Client: How does a binder grip a surface where acidic and basic side chains sit among aromatic rings and small greasy patches? My target is an AbrB/MazE/SpoVT family DNA-binding domain-containing protein from Adhaeribacter.

Target sequence: MKLRIQGNSLRVRVSETEVAKFREIGHLEESVVFGPTQKETLNYLLIKSYENTEVTASFSENNITISVPAAIAKDWANSEHNGFEVKLPNGTDKGLKILVEKDLDCIH

Starting 63-residue minibinder: NPEDDFTLAELDAEIRMTQRELRKVRRRGGSPRNERLERFLEKQLNELHAIRERQAAADAAQQ

Here is the predicted structure of the unmutated complex.
Amino acid sequence: MKLRIQGNSLRVRVSETEVAKFREIGHLEESVVFGPTQKETLNYLLIKSYENTEVTASFSENNITISVPAAIAKDWANSEHNGFEVKLPNGTDKGLKILVEKDLDCIH
Amino acid sequence: NPEDDFTLAELDAEIRMTQRELRKVRRRGGSPRNERLERFLEKQLNELHAIRERQAAADAAQQ
Repeated sequence: MKLRIQGNSLRVRVSETEVAKFREIGHLEESVVFGPTQKETLNYLLIKSYENTEVTASFSENNITISVPAAIAKDWANSEHNGFEVKLPNGTDKGLKILVEKDLDCIH
Repeated sequence: NPEDDFTLAELDAEIRMTQRELRKVRRRGGSPRNERLERFLEKQLNELHAIRERQAAADAAQQ
């Protein structure tokens, strides 16, 4: 799973194998380890939620967590849709842009 | 309605999968990554049970 951070935006690219794992388990996680302590590790997660009705993103305890409603995840994982995009209010003028997409050989 | 996107059979399959994965993670013991996954699966299981109970009650009321 690839995370691109550009300004106030997050882009997640999910490989075909990872889409299958996400469909089955609903949890993908990657870590960037800068040192031996947990304070020196950044985690980024893509999770499925049966409770939430909207895509959300949070940062807490060194975890970047993107939560996708199960209905949206089902539609995305089982369709030809390459990805989905949202803008979340975050106290900035433009909000937080989130793009989640399949890392496929599909032509635009 | 998002909660109408799943049948009882689909919910039961997700519950069984979630329980199976939770047992696997609990056997592996505690790394920070495994603890995060365990907490996620416990939360997911609780959500699935709640949705399943609501849908089963709604289906019974309409019969």

Consultant: It has to cover the greasy parts while finding partners for nearby polar groups. This binder uses an opening loop and two helices, with several side chains gathered around target Y50. The structures and binding effects are all computed, not measured, and may be mistaken.

Client: In the first trial, should E21D/R33A/R36F/E47D be considered a gain-of-binding variant?

Consultant: No, it is predicted to lose a great deal of binding, and no reliable complex emerges. Binder R33 and R36, on helix 2, originally hold target E29 through a backbone hydrogen bond and a salt bridge. Alanine and phenylalanine can supply neither, though the two shortened acids may also contribute.

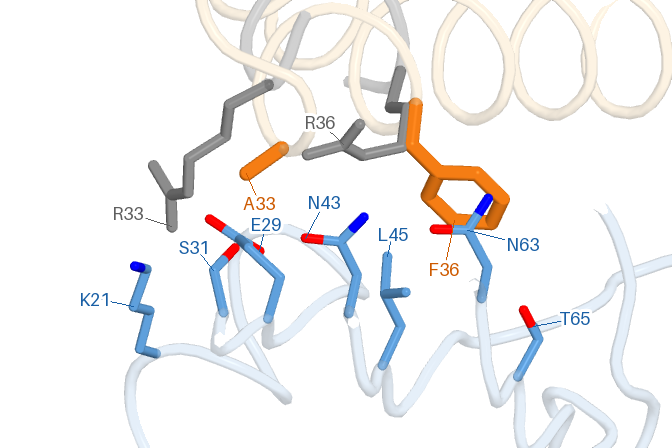
R36F and R33A near target E29 and N43, with old side chains gray, new ones orange and target residues blue. Throughout, dashed lines are the polar contacts of just the one model drawn; the description keeps to bonds found in a majority of the models.

Client: Is F6W/M17W/E21I/K43I worse at binding than the start?

Consultant: Yes, it is predicted to be worse. In the binder's loop, F6 touches target Y50, A70, A71 and K74, whereas tryptophan keeps only Y50, perhaps because it fits poorly. Salt bridges from binder K43 and E10 also disappear.

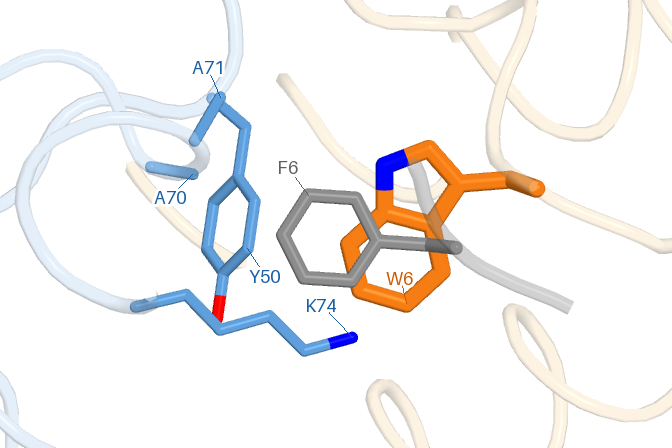
F6W beside target Y50, A70, A71 and K74.

Client: Any binding penalty from M17I/F40H?

Consultant: None; it's a predicted bonus, and this becomes the current lead. On helix 2, H40 still rests against target H27 and I47 and adds a hydrogen bond to H27, so a polar ring may suit this spot. On helix 1, I17 keeps contact with target E24 while nearby salt bridges form, so either mutation could be responsible.

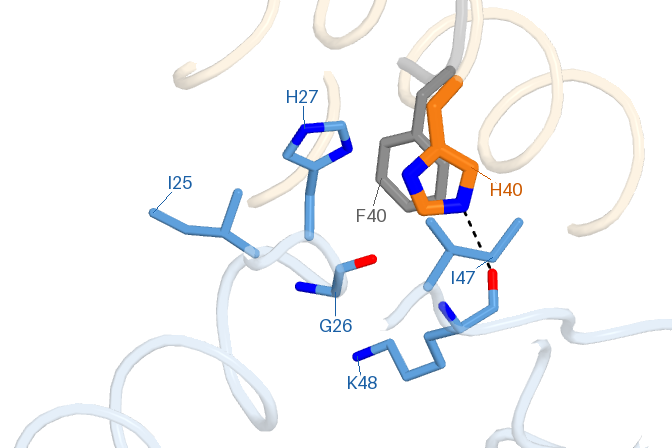
F40H beside target G26, H27 and I47.

Client: I'm worried D5V/L37Y might wreck binding. Should I be?

Consultant: No, it seems to leave predicted binding alone, so the current lead stays. Binder V5 gains a backbone hydrogen bond to target K74, and Y37 reaches target I25 as well as H27. These extra contacts bring no evident benefit.

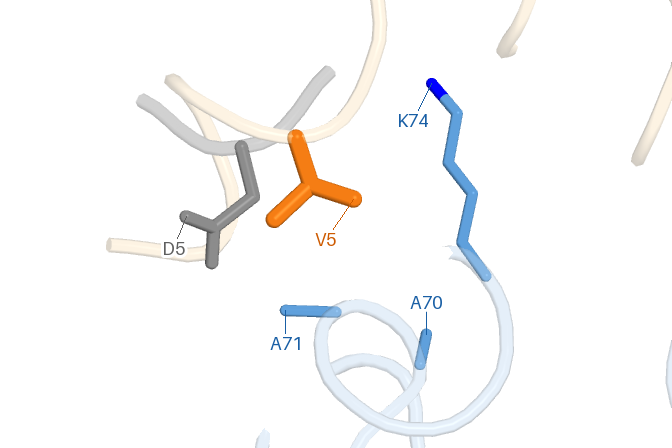
D5V beside target A70, A71 and K74.

Client: Would D5V/T7D/E14Y/I51V bind any differently from the current lead?

Consultant: Yes, more strongly by prediction, and all four mutations carry forward. On helix 1, Y14 trades salt bridges with target R23 and K48 for a hydrogen bond to the R23 backbone, while lying against target Y50. Binder V5 adds contact with target K74, V51 touches Y50, and D7 has no lasting partner. Ring against ring packing may help, but no mutation is isolated.

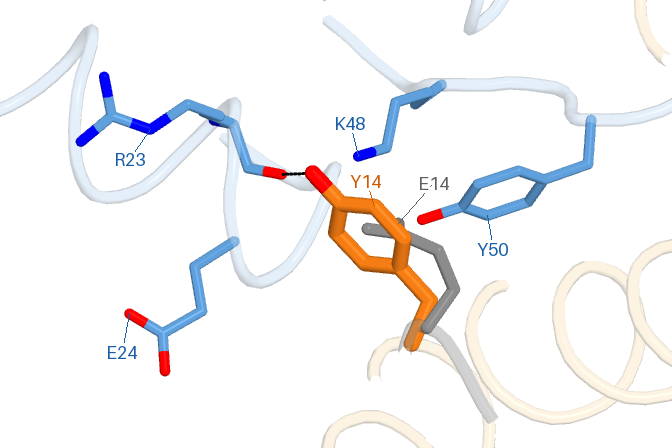
E14Y beside target R23, K48 and Y50.

Client: Can you tell me whether binding gets worse or better with K43R/Q55R?

Consultant: Better, the prediction suggests, making this the current lead. Neither helix 2 position holds the target steadily before or after. Binder F6 regains target Y50 while other contacts lapse, so the contacts don't explain the gain.

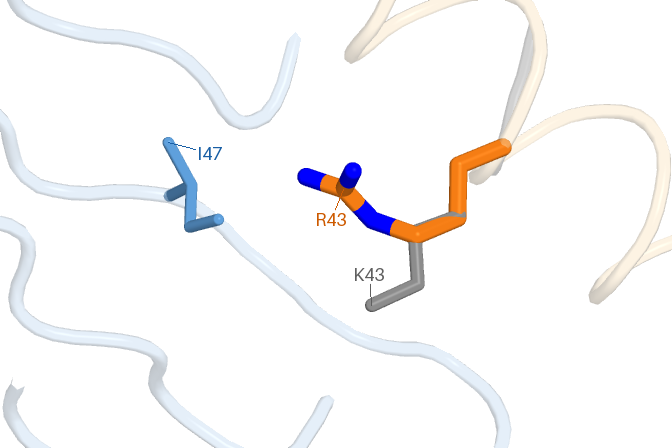
K43R near target I47.

Client: Does I17L/E21K/Q44R/R54Y count as a gain of binding?

Consultant: No, a large loss is predicted, with no dependable bound arrangement. In the current lead, Q44 on helix 2 hydrogen-bonds to the target backbone at G26 and K48, and binder R54 pairs with target E51. Arginine may not fit the first site, and tyrosine lacks the charge for the second. The helix 1 mutations could matter too.

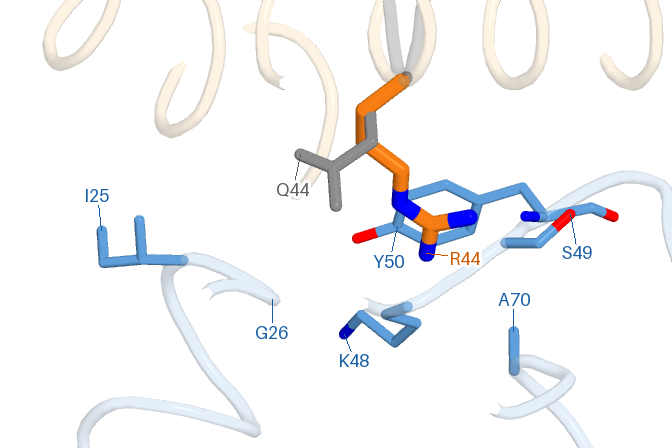
Q44R, overlaid on the earlier design's pose, near target G26, K48 and Y50.

Client: Is H40F/E47I a poorer binder than the current lead?

Consultant: Yes, it is modelled as far poorer. Both helix 2 positions still touch the target, but F40 loses the hydrogen bond to target H27, and binder I47 loses those to target S49 and the Y50 backbone. Greasy contact apparently cannot replace these polar links.

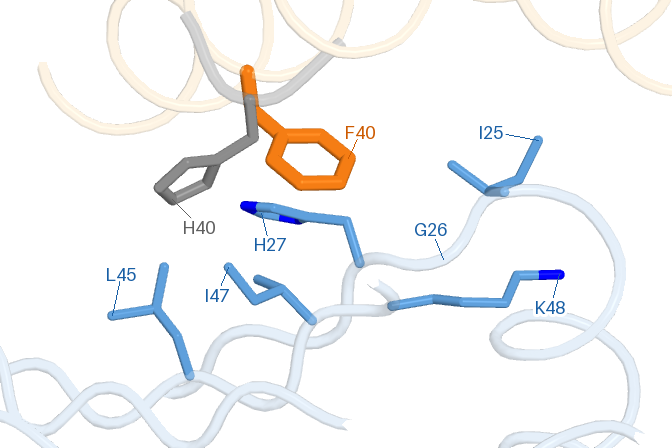
H40F beside target G26, H27 and I47.

Client: Does R33E/R54E carry a binding penalty?

Consultant: Yes, a heavy predicted penalty. Binder E33 gives up a hydrogen bond to the backbone of target E29 and puts negative charge beside that acid. Binder E54 loses the salt bridge to target E51. Helix 2 probably needs to complement these acids.

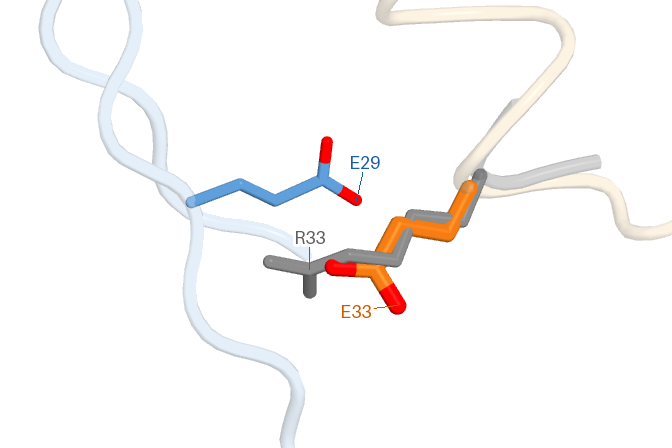
R33E beside target E29.

Client: Should I worry that R36I/L41F might damage binding?

Consultant: Yes, binding is predicted to worsen. Binder I36 only grazes the target, losing arginine's salt bridge to E29 and hydrogen bond to N43. Binder F41 makes fuller contact with target I25 and H27, apparently without compensating.

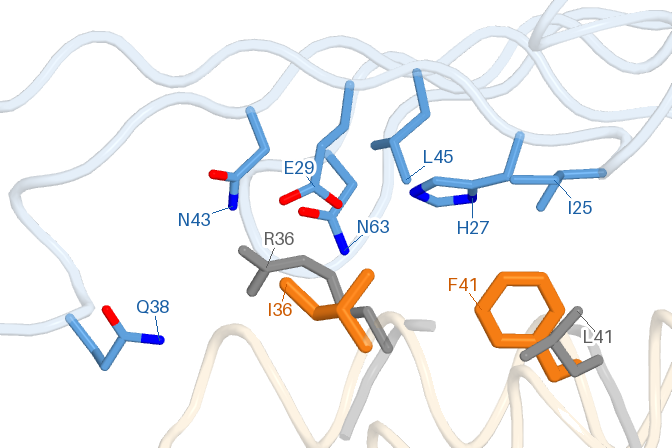
R36I and L41F near target I25, H27, E29 and N43.

Client: Would F6T/E47D change how the binder holds the target?

Consultant: Yes, it is expected to bind much more weakly, and its placement becomes uncertain. Threonine removes the loop's ring from target Y50, A70 and K74. Aspartate keeps the charge of binder E47 but is one carbon shorter, so it may fall short of target S49 and the Y50 backbone.

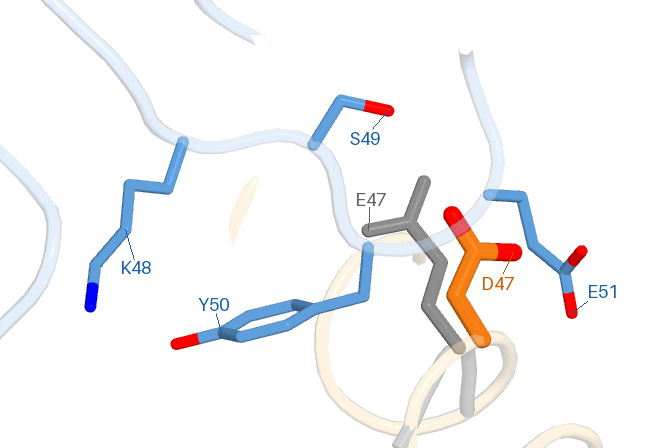
E47D near target S49, Y50 and E51.

Client: Does binding get worse or better with P2W/F6Y/Y14I/R36H?

Consultant: Most likely far worse, going by the prediction. Binder Y6 keeps phenylalanine's contacts, but W2 loses proline's fit against target E51 and T53, and I14 cannot hydrogen-bond to the target R23 backbone. Binder H36 leaves target E29 and N43 for L45, N63 and T65. The losses may add up.

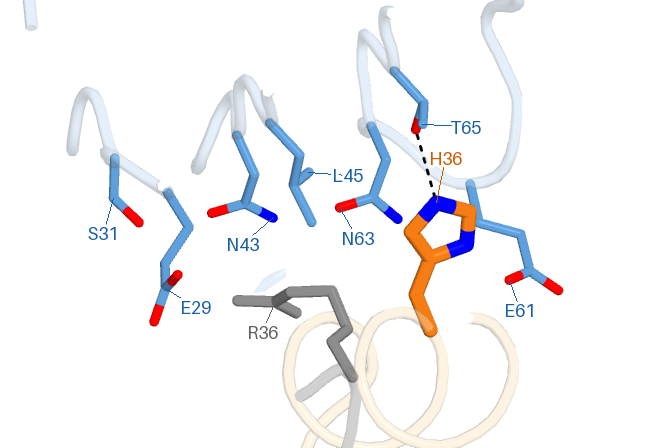
R36H among target E29, N43, L45, N63 and T65.

Client: Should R36H/V51S be considered a gain-of-binding variant?

Consultant: No, it loses predicted binding. Binder H36 again swaps the salt bridge with target E29 for other contacts, and S51 gives up valine's packing against target E51. As with I36, binder R33 also loses its backbone hydrogen bond to E29, suggesting that R36 helps position it.

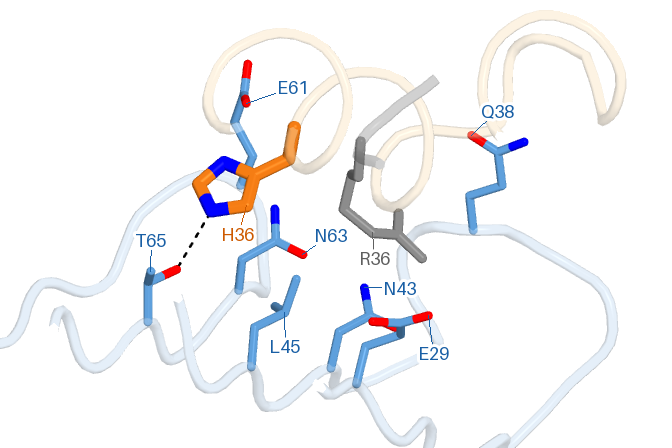
R36H near target E29, Q38, L45 and T65.

Client: Is R33Y/E47R worse at binding than the current lead?

Consultant: Yes, far worse in the prediction, which finds no convincing complex. Both mutations replace hydrogen-bonding side chains on helix 2, one facing target E29 and the other S49 and Y50. Arginine cannot accept hydrogen bonds as glutamate does, which may be part of the cost.

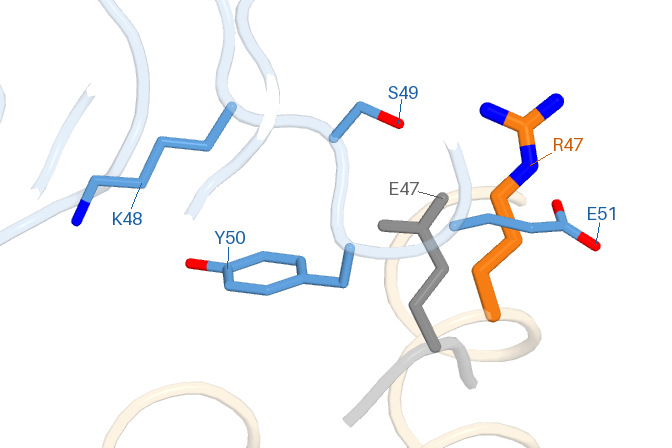
E47R near target S49, Y50 and E51.

Client: Any penalty from F6I/E10W/L41I/Q44M?

Consultant: Yes, a large computed penalty, with no trustworthy placement. Methionine lacks the amide that ties binder Q44 to the target backbone, and I6 removes the ring beside target Y50. Binder E10 and L41 only brush the target beforehand, though their replacements could still interfere.

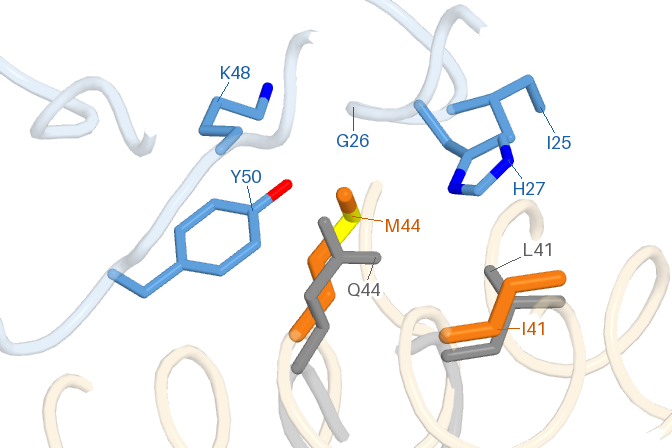
Q44M and L41I, overlaid on the earlier design's pose, near target I25, G26 and K48.

Client: I'm worried about E10Y/A50G. Should I be?

Consultant: Yes, binding is predicted to weaken. Binder Y10 settles against target K74, but binder V5 loses its backbone hydrogen bond there, and Y14 leaves target Y50. Binder G50, like alanine, hardly meets the target, though glycine may loosen helix 2.

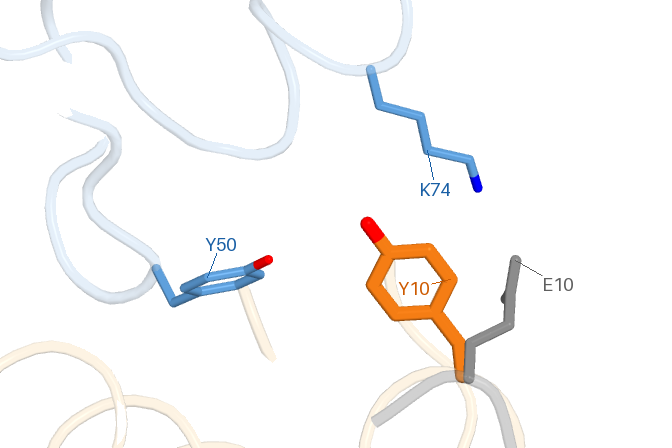
E10Y beside target Y50 and K74.

Client: Which design comes out best overall?

Consultant: The one carrying D5V/T7D/E14Y/M17I/F40H/K43R/I51V/Q55R. It is predicted to bind far better than the start, with a confidently modelled interface.

Final sequence: NPEDVFDLAELDAYIRITQRELRKVRRRGGSPRNERLERHLERQLNELHAVRERRAAADAAQQ

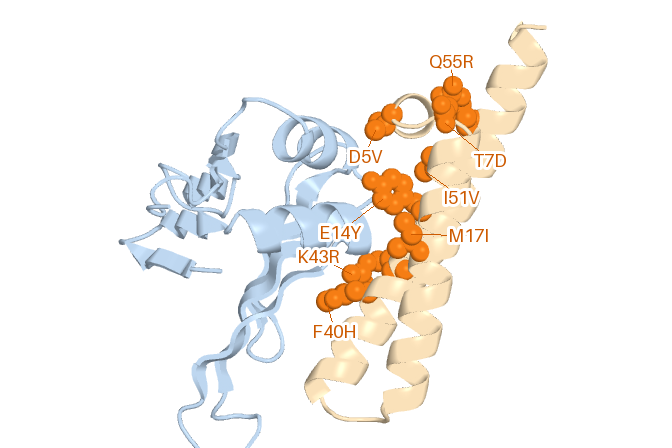
The final complex, with the target pale blue, the binder pale orange and side chains that differ from the start as orange spheres.

Client: What does this target want from a binder?

Consultant: The predictions favor nonpolar cover around target Y50, supplied by binder F6, Y14 and L48, with V5 against target A71. Along helix 2 they favor specific polar partners: R33 and R36 for target E29, H40 for target H27, the Q44 amide for the target backbone, E47 for target S49 and the Y50 backbone, and R54 for target E51. Because the mutations come in groups, each preference is an inference.

They argue against placing acids opposite the target's acids, replacing those hydrogen-bonding side chains with greasy ones, and shortening E47 or reversing its charge. Extra bulk is no dependable gain either: every variant that replaces binder F6 or puts a ring at binder position 10 is predicted to bind more weakly.